How does an antibody grip a surface where exposed acidic side chains lie among aromatic, aliphatic and small polar ones? Covering the oily groups can favor binding, but any charge or hydroxyl stripped of water needs a new partner. This site, on a DUF3718 domain-containing protein from Pseudoalteromonas, poses that problem across helices, strands and loops.

The target sequence is: MHINKEATTFVAADSSPGTQVCMAVVSNKQLTLHKTIKDLHTNKHVIGKKLRCNNLSMNDFVALYDLDKSARFFNIEATTNTSIRDLAKVNKPMVVIMAGSK

The starting antibody Fv is: VH: QVQLQQPGAELVKPGASVKLSCKASGYTFTLYRYHWVKQRPGRGLEWIGRINGLNDATAYNEKFKSKATLTVDKPSSTAYMALSSLTSADSAVYYCARELIERMGKIDYWGQGTTLTVSS VL: QAVVTQESALTTSPGETVTLTCRSSTGAVTTRHYANWVQEKPDHLFTGLIGGTSNRVPGVPARFSGSLIGDKAALTITGGQTEDEAIYFCALGYGKKQVFGGGTKLTVL

Predicted starting complex, target first:
Amino acid sequence: MHINKEATTFVAADSSPGTQVCMAVVSNKQLTLHKTIKDLHTNKHVIGKKLRCNNLSMNDFVALYDLDKSARFFNIEATTNTSIRDLAKVNKPMVVIMAGSK
Amino acid sequence: QVQLQQPGAELVKPGASVKLSCKASGYTFTLYRYHWVKQRPGRGLEWIGRINGLNDATAYNEKFKSKATLTVDKPSSTAYMALSSLTSADSAVYYCARELIERMGKIDYWGQGTTLTVSS
Amino acid sequence: QAVVTQESALTTSPGETVTLTCRSSTGAVTTRHYANWVQEKPDHLFTGLIGGTSNRVPGVPARFSGSLIGDKAALTITGGQTEDEAIYFCALGYGKKQVFGGGTKLTVL
Repeated sequence: MHINKEATTFVAADSSPGTQVCMAVVSNKQLTLHKTIKDLHTNKHVIGKKLRCNNLSMNDFVALYDLDKSARFFNIEATTNTSIRDLAKVNKPMVVIMAGSK
Repeated sequence: QVQLQQPGAELVKPGASVKLSCKASGYTFTLYRYHWVKQRPGRGLEWIGRINGLNDATAYNEKFKSKATLTVDKPSSTAYMALSSLTSADSAVYYCARELIERMGKIDYWGQGTTLTVSS
Repeated sequence: QAVVTQESALTTSPGETVTLTCRSSTGAVTTRHYANWVQEKPDHLFTGLIGGTSNRVPGVPARFSGSLIGDKAALTITGGQTEDEAIYFCALGYGKKQVFGGGTKLTVL
């Protein structure tokens, strides 16, 4: 068995609408984001400004994970920001990255 | 034992293309970004670009945007840089280096570099 | 394009404290530049020292520290040793892109 060959994946922290949007953001697919926001009856502009994923602003979250298509969806520039912190305290060191609105 | 393994040397003719490899071992490949850096004597270090090992997202120095193409192969834990239309100006040592995605700005391990010689 | 400037050369002695600096042509260096310090020793041996301004890479001796001093990023070697003789590069981030300084040759006499 190969010990050091693992895929990293995002796993939803909970089933809340905010977490569903965060999972759509990490997919980096504009169609997925559009559908998710539509299905949740929410506003793209409000989400882009107010939703926090893993306690990061949308701007910081998309910059941390290089989610360029999600950044374009929210009409933001995916640049490094001062709000980005060491996520090791939020997520255990593992191949699975939790994503959530909290 | 984190390692970034690069071939020691490549010899190529002008006008050709080359694909330089950077094989990772001892850690989870997809948790990192991979940076590529060019070194020539008297020119210091030039940052070429980076690639996200998880989602393939890239960023390039504009100077190298038409010269270099960065890719990754997750099953083999290998980052690649293809250089095209080679000239003598491309003769240099090329390094790969890793950056933990979740600890931005910390480039901690470097490969030993590949010496590329473009010679007629 | 941004230009990153470092001292060309510095000389120190064993046991002394030396500070290397890293200046940006665009203005003051902040934590948003995520200053990165790398040591180059003979035979192209590059070792990461500091990232994110002040975060020491595991295994790097505690005598190496990173900070912001005035409008520059700084690498301080407290109680320098003969094996610290090397070339030191800083890199500053501008969005997703990085720019290296010209490097500082540190001589330990």

Nothing here is measured: all structures and binding outcomes are computational predictions. Residues are numbered sequentially along each chain, not by an antibody numbering scheme. Each mutant is made from, and compared with, the best design so far, called the reference.

Evaluate heavy-chain E102F/R103L with light-chain T31D: better binder, worse binder, or equivalent?

Prediction: A much worse binder. In the reference, CDR-H3 residue E102 hydrogen-bonds to and rests against target Y65, its neighbor R103 lies against target A88, and light-chain T31 has no lasting contact. The mutant cannot be placed reliably on the target. Phenylalanine cannot reproduce the glutamate's hydrogen bond, a plausible cause, but the three substitutions share the result.

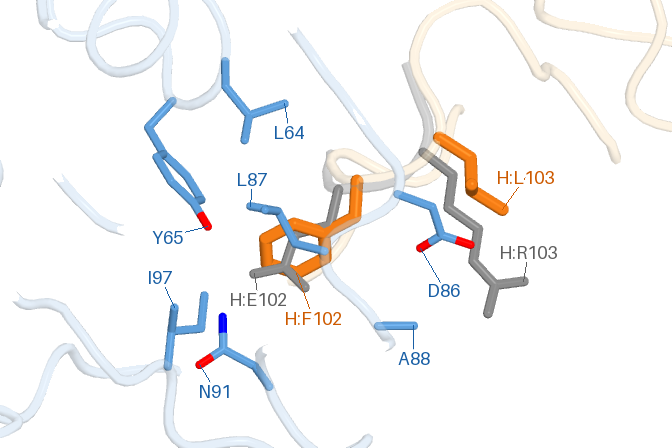
Heavy-chain E102F/R103L is overlaid on the reference pose near target Y65, D86 and A88, with old side chains gray, new ones orange and target residues blue. Dashes in these pictures mark polar contacts in a single prediction; only those that persist from model to model count as bonds in the text.

What does heavy-chain A57S do to binding?

Prediction: Nothing. The CDR-H2 alanine sits against target D66, whereas serine hydrogen-bonds to target D68. Heavy-chain T30 and light-chain Y34 gain contacts, while light-chain R32 loses its packing against target T82. These exchanges seem to cancel, and the reference stays.

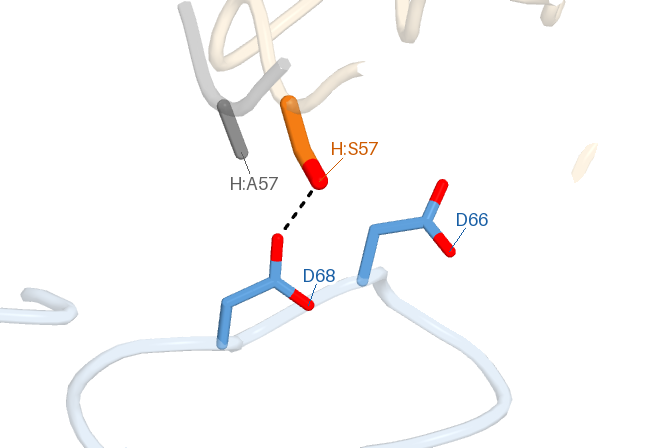
Heavy-chain A57S is shown with target D66 and D68.

Does heavy-chain L54S damage the interface?

Prediction: No, binding likely holds. This CDR-H2 leucine covers target T8 and F10, while the smaller serine only grazes T8. That hydrophobic contact appears dispensable here, but removing it brings no gain, so leucine remains.

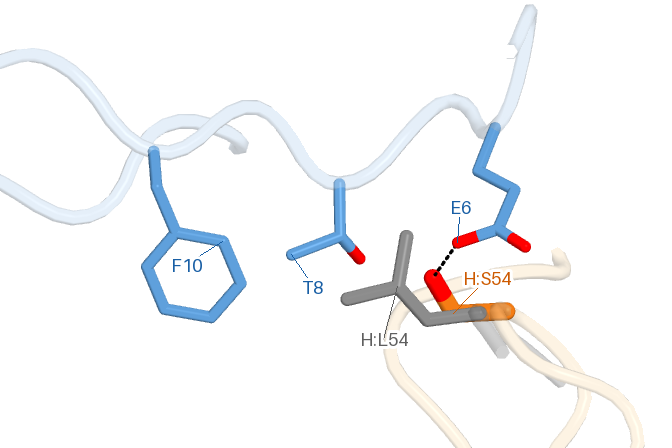
Heavy-chain L54S is shown with target E6, T8 and F10.

With heavy-chain T28N/T30D/R103L, does the binder become less sticky?

Prediction: No, it becomes much stickier, and this mutant is the new reference. In CDR-H1, T28 only brushes the target, but N28 hydrogen-bonds to target T8. D30 keeps the threonine's bond to the T8 backbone and nestles against that residue. In CDR-H3, L103 meets target A88 as arginine did. Some contacts from heavy-chain L31, N52 and N55 disappear.

A better polar fit around target T8 may explain the gain, though no substitution is isolated. R103L also appears in the first mutant, so it evidently does not decide the outcome alone.

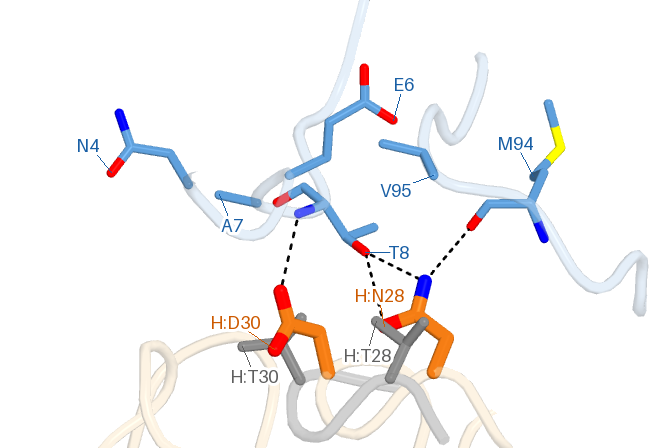
Heavy-chain T28N/T30D is shown with target E6, A7, T8 and V95.

Is heavy-chain R33G bad news for binding?

Prediction: Yes, very bad news. This CDR-H1 arginine forms a salt bridge with target D66 and a hydrogen bond to the backbone of target L64. Glycine has no side chain to do either job, and no dependable complex emerges. The arginine probably serves as an anchor.

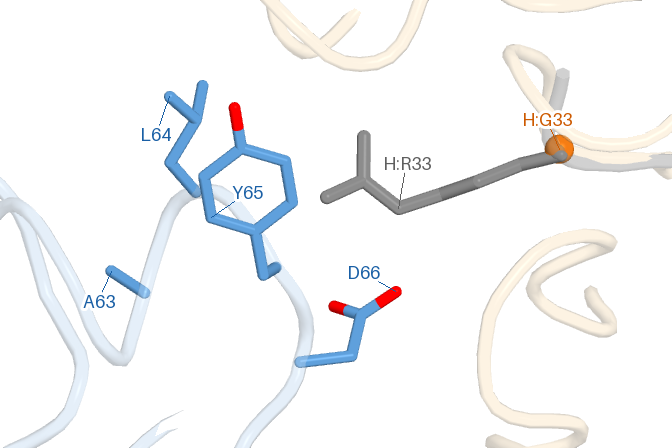
Heavy-chain R33G is overlaid on the reference pose beside target L64, Y65 and D66.

Evaluate heavy-chain N52W: better, worse, or equivalent?

Prediction: Much worse. The small amide of N52, in CDR-H2, hydrogen-bonds to target D66. With tryptophan, the binding mode becomes uncertain. A bulky ring probably fits poorly beside an aspartate already engaged by heavy-chain R33 and R50.

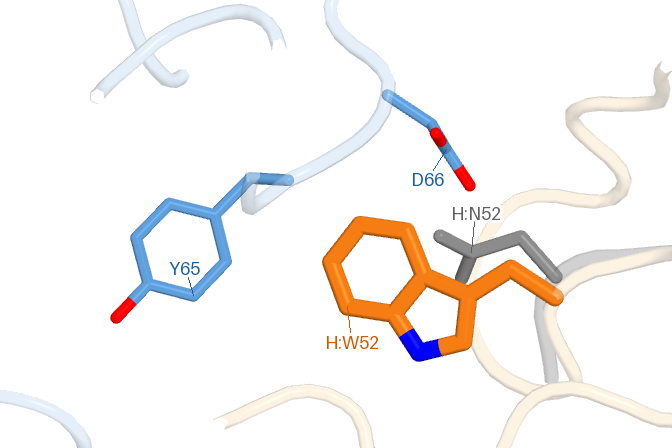
Heavy-chain N52W is shown with target Y65 and D66.

Describe the binding consequence of heavy-chain E102W.

Prediction: Decline. The drop is large. Tryptophan gives up the glutamate's hydrogen bond and packing with target Y65 and lies against target L64 and A88 instead, while heavy-chain I101 also reaches L64. Because this substitution stands alone, it suggests that extra hydrophobic contact cannot replace the specific pairing with the tyrosine.

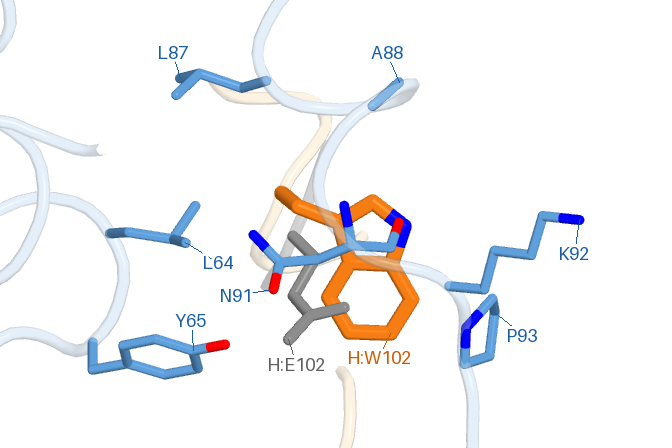
Heavy-chain E102W is shown with target L64, Y65, L87 and A88.

Does heavy-chain L54Q harm the interface?

Prediction: Yes, binding likely suffers badly. Glutamine makes only glancing contact with target T8 and F10, where leucine fits closely, and the antibody settles differently. Heavy-chain N28 trades its bond to target T8 for one to the backbone of target E6, while heavy-chain D30 and N52 gain packing.

Serine is tolerated here in the earlier reference, so losing leucine is unlikely to be the whole explanation. The longer polar side chain may disturb the neighboring CDR-H1 contacts.

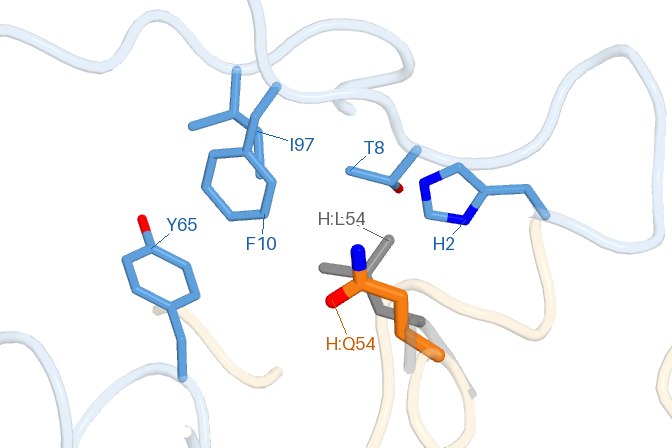
Heavy-chain L54Q is shown with target T8, F10 and Y65.

With heavy-chain I101V/E102L and light-chain N55Y, does the binder lose stickiness?

Prediction: Yes, a great deal. Heavy-chain I101 and E102 both engage target Y65 in the reference, while light-chain N55, in CDR-L2, has no settled partner. The mutant finds no trustworthy placement. Shortening the isoleucine and removing the carboxylate could both loosen the hold on Y65, but their effects cannot be separated from the light-chain substitution.

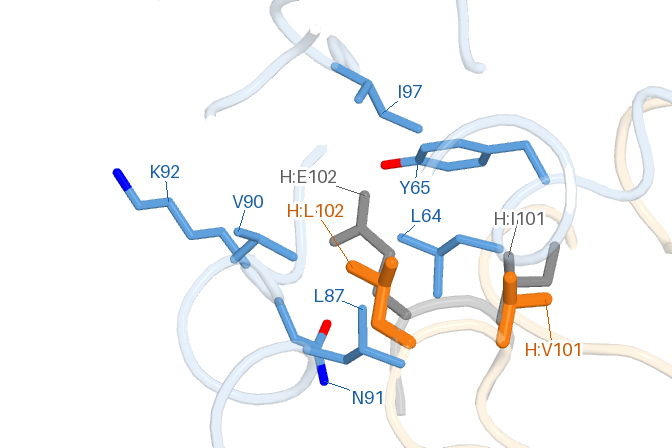
Heavy-chain I101V/E102L is overlaid on the reference pose near target L64, Y65 and L87.

Is heavy-chain M104P bad news for binding?

Prediction: No, it is good news, and the mutant becomes the reference. The CDR-H3 methionine touches target L64, T80 and L87, and proline retains only L64 at this stage. The contacts therefore do not explain the gain. Proline restricts the backbone and may hold the loop in a shape suited to binding.

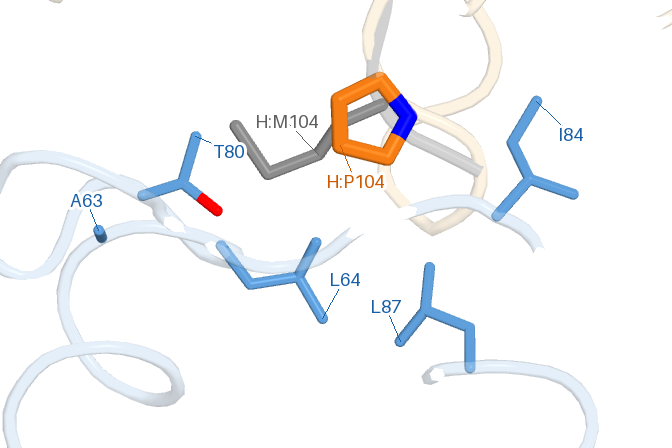
Heavy-chain M104P is shown with target L64, T80 and L87.

Evaluate heavy-chain N28Y/L54V with light-chain G51R: better, worse, or equivalent?

Prediction: Much worse. The substitutions replace the amide bonded to target T8, shorten the leucine over target T8 and F10, and put a large cation at a framework position without stable target contact. The resulting complex is too uncertain to interpret. Disruption around T8 is plausible, but so is crowding by the arginine.

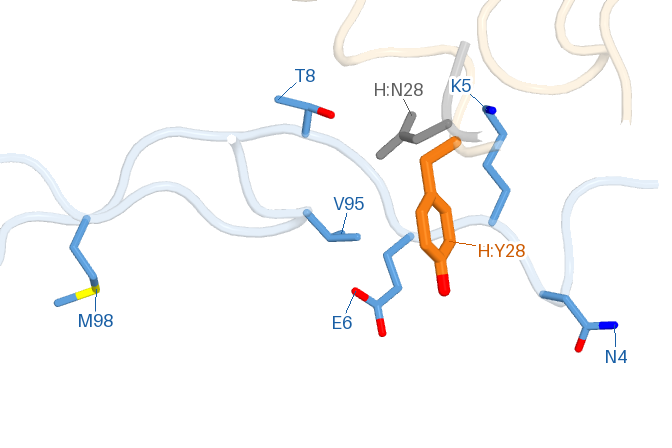
Heavy-chain N28Y is shown with target K5, E6 and T8.

What follows for binding from heavy-chain L54P/A57Y with light-chain N55A?

Prediction: Decline. It is a steep one, and the antibody repositions. P54 leaves target T8 to lie against target T9, F10 and Y65, with a backbone hydrogen bond to T9. Y57 keeps the alanine's contact with target D66 and hydrogen-bonds to the target's N28. Light-chain position 55 stays unengaged.

Despite these and other new contacts, heavy-chain N28 and D30 lose their hydrogen bonds to target T8. That loss may outweigh the additions, although no single substitution can be blamed.

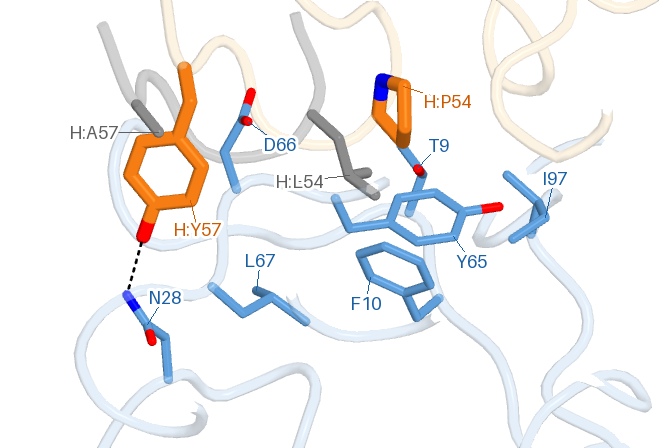
Heavy-chain L54P/A57Y is shown with target T9, F10, N28, Y65 and D66.

Does heavy-chain N28V/I101L/E102L damage the interface?

Prediction: Yes, binding likely suffers severely, and no credible arrangement is found. Valine and leucine cannot supply the side-chain hydrogen bonds that N28 makes to target T8 and E102 makes to target Y65. I101L also reshapes a contact with Y65. Any of these could contribute.

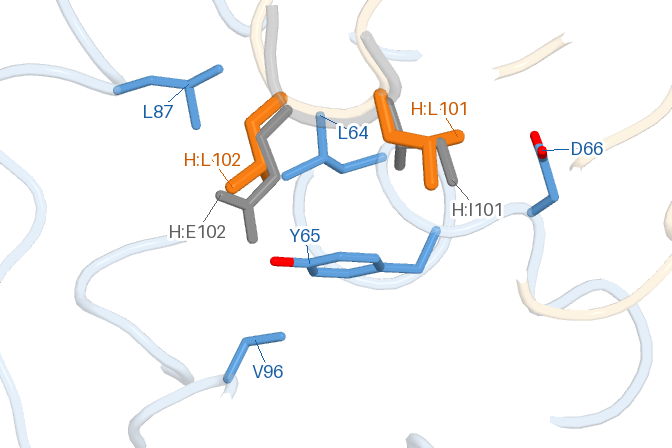
Heavy-chain I101L/E102L is overlaid on the reference pose near target L64, Y65 and L87.

With heavy-chain I101W, does the binder become less sticky?

Prediction: Yes, far less sticky. Isoleucine leans on target Y65, while tryptophan spreads across target L64, Y65 and I97. Heavy-chain R33 and P75 gain contacts, but heavy-chain K74 loses a backbone bond to target K5, and E102 loses both its hydrogen bond and its packing with Y65. The larger ring seems to win surface by displacing a more valuable neighbor.

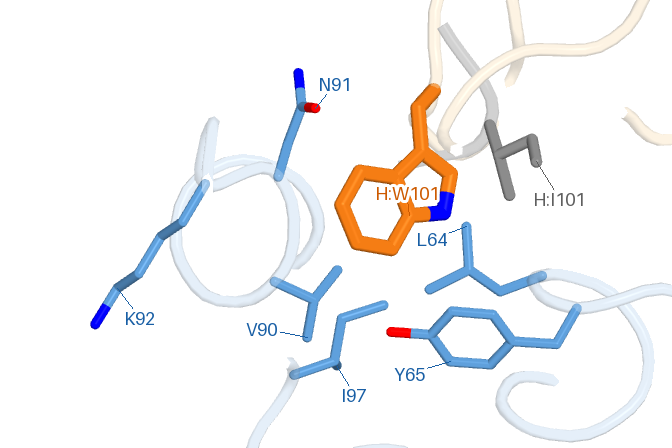
Heavy-chain I101W is shown with target L64, Y65 and I97.

Is heavy-chain L103R/K106R with light-chain Y34G bad news for binding?

Prediction: No, it is good news, and all three substitutions enter the reference. L103 merely skims target I84, whereas the restored arginine forms a salt bridge with target D86. Heavy-chain position 106 has no persistent contact before or after. In CDR-L1, Y34 rests against target T80 and bonds to the backbone of target T82, while glycine only brushes T82.

The salt bridge is an appealing explanation, but the starting design has R103 without it. The surrounding substitutions may help the arginine reach D86, so the credit remains shared.

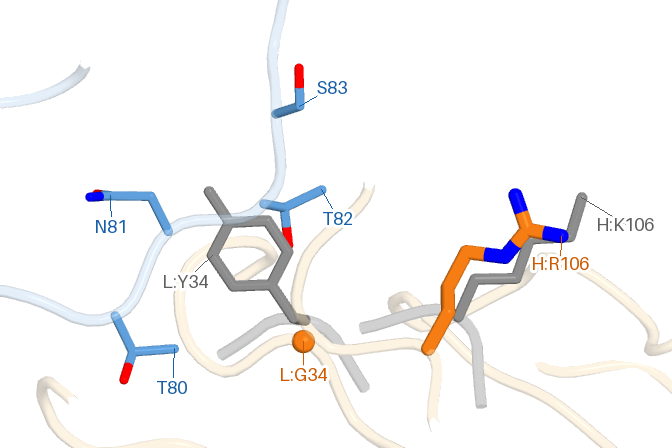
Light-chain Y34G and heavy-chain K106R are shown with target T80, N81 and T82.

Evaluate heavy-chain N55L/E102W with light-chain R32Y: better, worse, or equivalent?

Prediction: Much worse, with no reliable bound structure. In the reference, N55 of CDR-H2 hydrogen-bonds to the backbone of target Y65, E102 engages Y65 and target L87, and light-chain R32 lightly touches target T79, T80 and T82. E102W is already unfavorable alone and may suffice here, leaving the other substitutions unresolved.

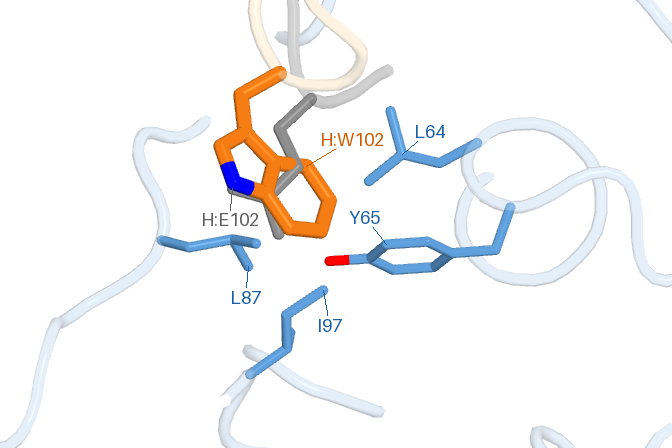
Heavy-chain E102W is overlaid on the reference pose near target L64, Y65 and L87.

Describe the binding consequence of light-chain Y94E.

Prediction: None. This CDR-L3 tyrosine only grazes target T80, and glutamate makes no lasting contact. The position seems to contribute little, and the reference is unchanged.

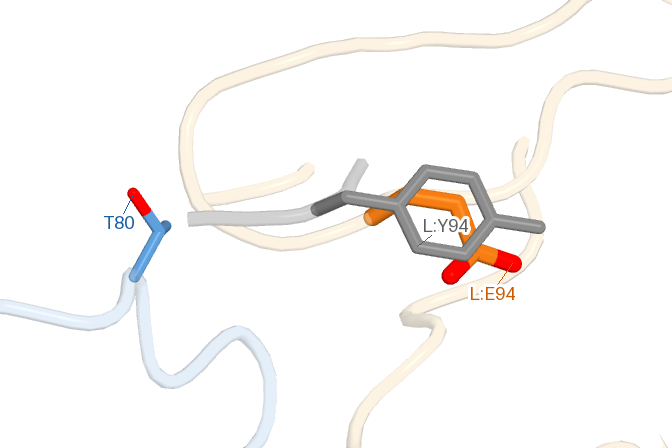
Light-chain Y94E is shown with target T80.

The best design overall carries heavy-chain T28N/T30D/M104P/K106R and light-chain Y34G, with heavy-chain R103 back as it began. It is predicted to bind far better than the starting design, through a confidently modelled interface.

Its sequence is: VH: QVQLQQPGAELVKPGASVKLSCKASGYNFDLYRYHWVKQRPGRGLEWIGRINGLNDATAYNEKFKSKATLTVDKPSSTAYMALSSLTSADSAVYYCARELIERPGRIDYWGQGTTLTVSS VL: QAVVTQESALTTSPGETVTLTCRSSTGAVTTRHGANWVQEKPDHLFTGLIGGTSNRVPGVPARFSGSLIGDKAALTITGGQTEDEAIYFCALGYGKKQVFGGGTKLTVL

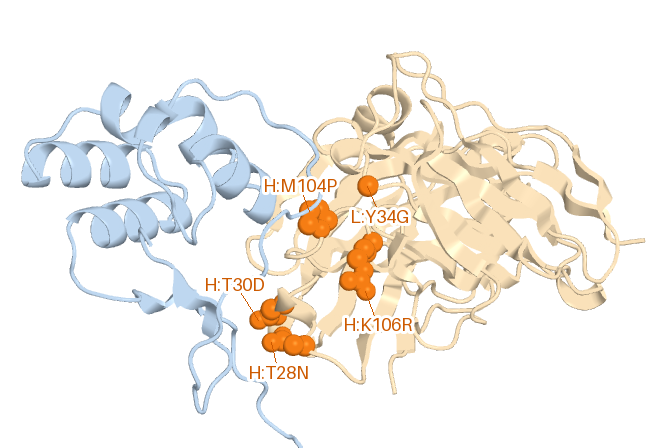
The whole final complex is shown with the target pale blue, the binder pale orange and side chains that differ from the start as orange spheres.

What does this target want from a binder? The predictions favor cations and a compact hydrogen-bond donor around target D66, supplied by heavy-chain R33, R50 and N52. At target Y65 they favor glutamate at heavy-chain 102, beside an aliphatic residue of moderate size at 101. At target T8 they favor the short polar pair of heavy-chain N28 and D30, with D30 also forming a salt bridge to target K5 in the final model.

Around these anchors, the predictions favor proline at heavy-chain 104, against target L64, N81 and T82. Heavy-chain R103 pairs with target D86 and light-chain K96 with target D68, though neither bridge is tested alone. Heavy-chain 54 accepts leucine or serine, and heavy-chain A57S and light-chain Y94E make little predicted difference.

The predictions argue against removing heavy-chain R33, placing tryptophan at heavy-chain 52, 101 or 102, or placing glutamine at 54. Every mutant with a hydrophobic replacement for heavy-chain E102 fares much worse. Above all, they favor preserving the polar contacts to target T8, Y65 and D66 over covering more hydrophobic surface.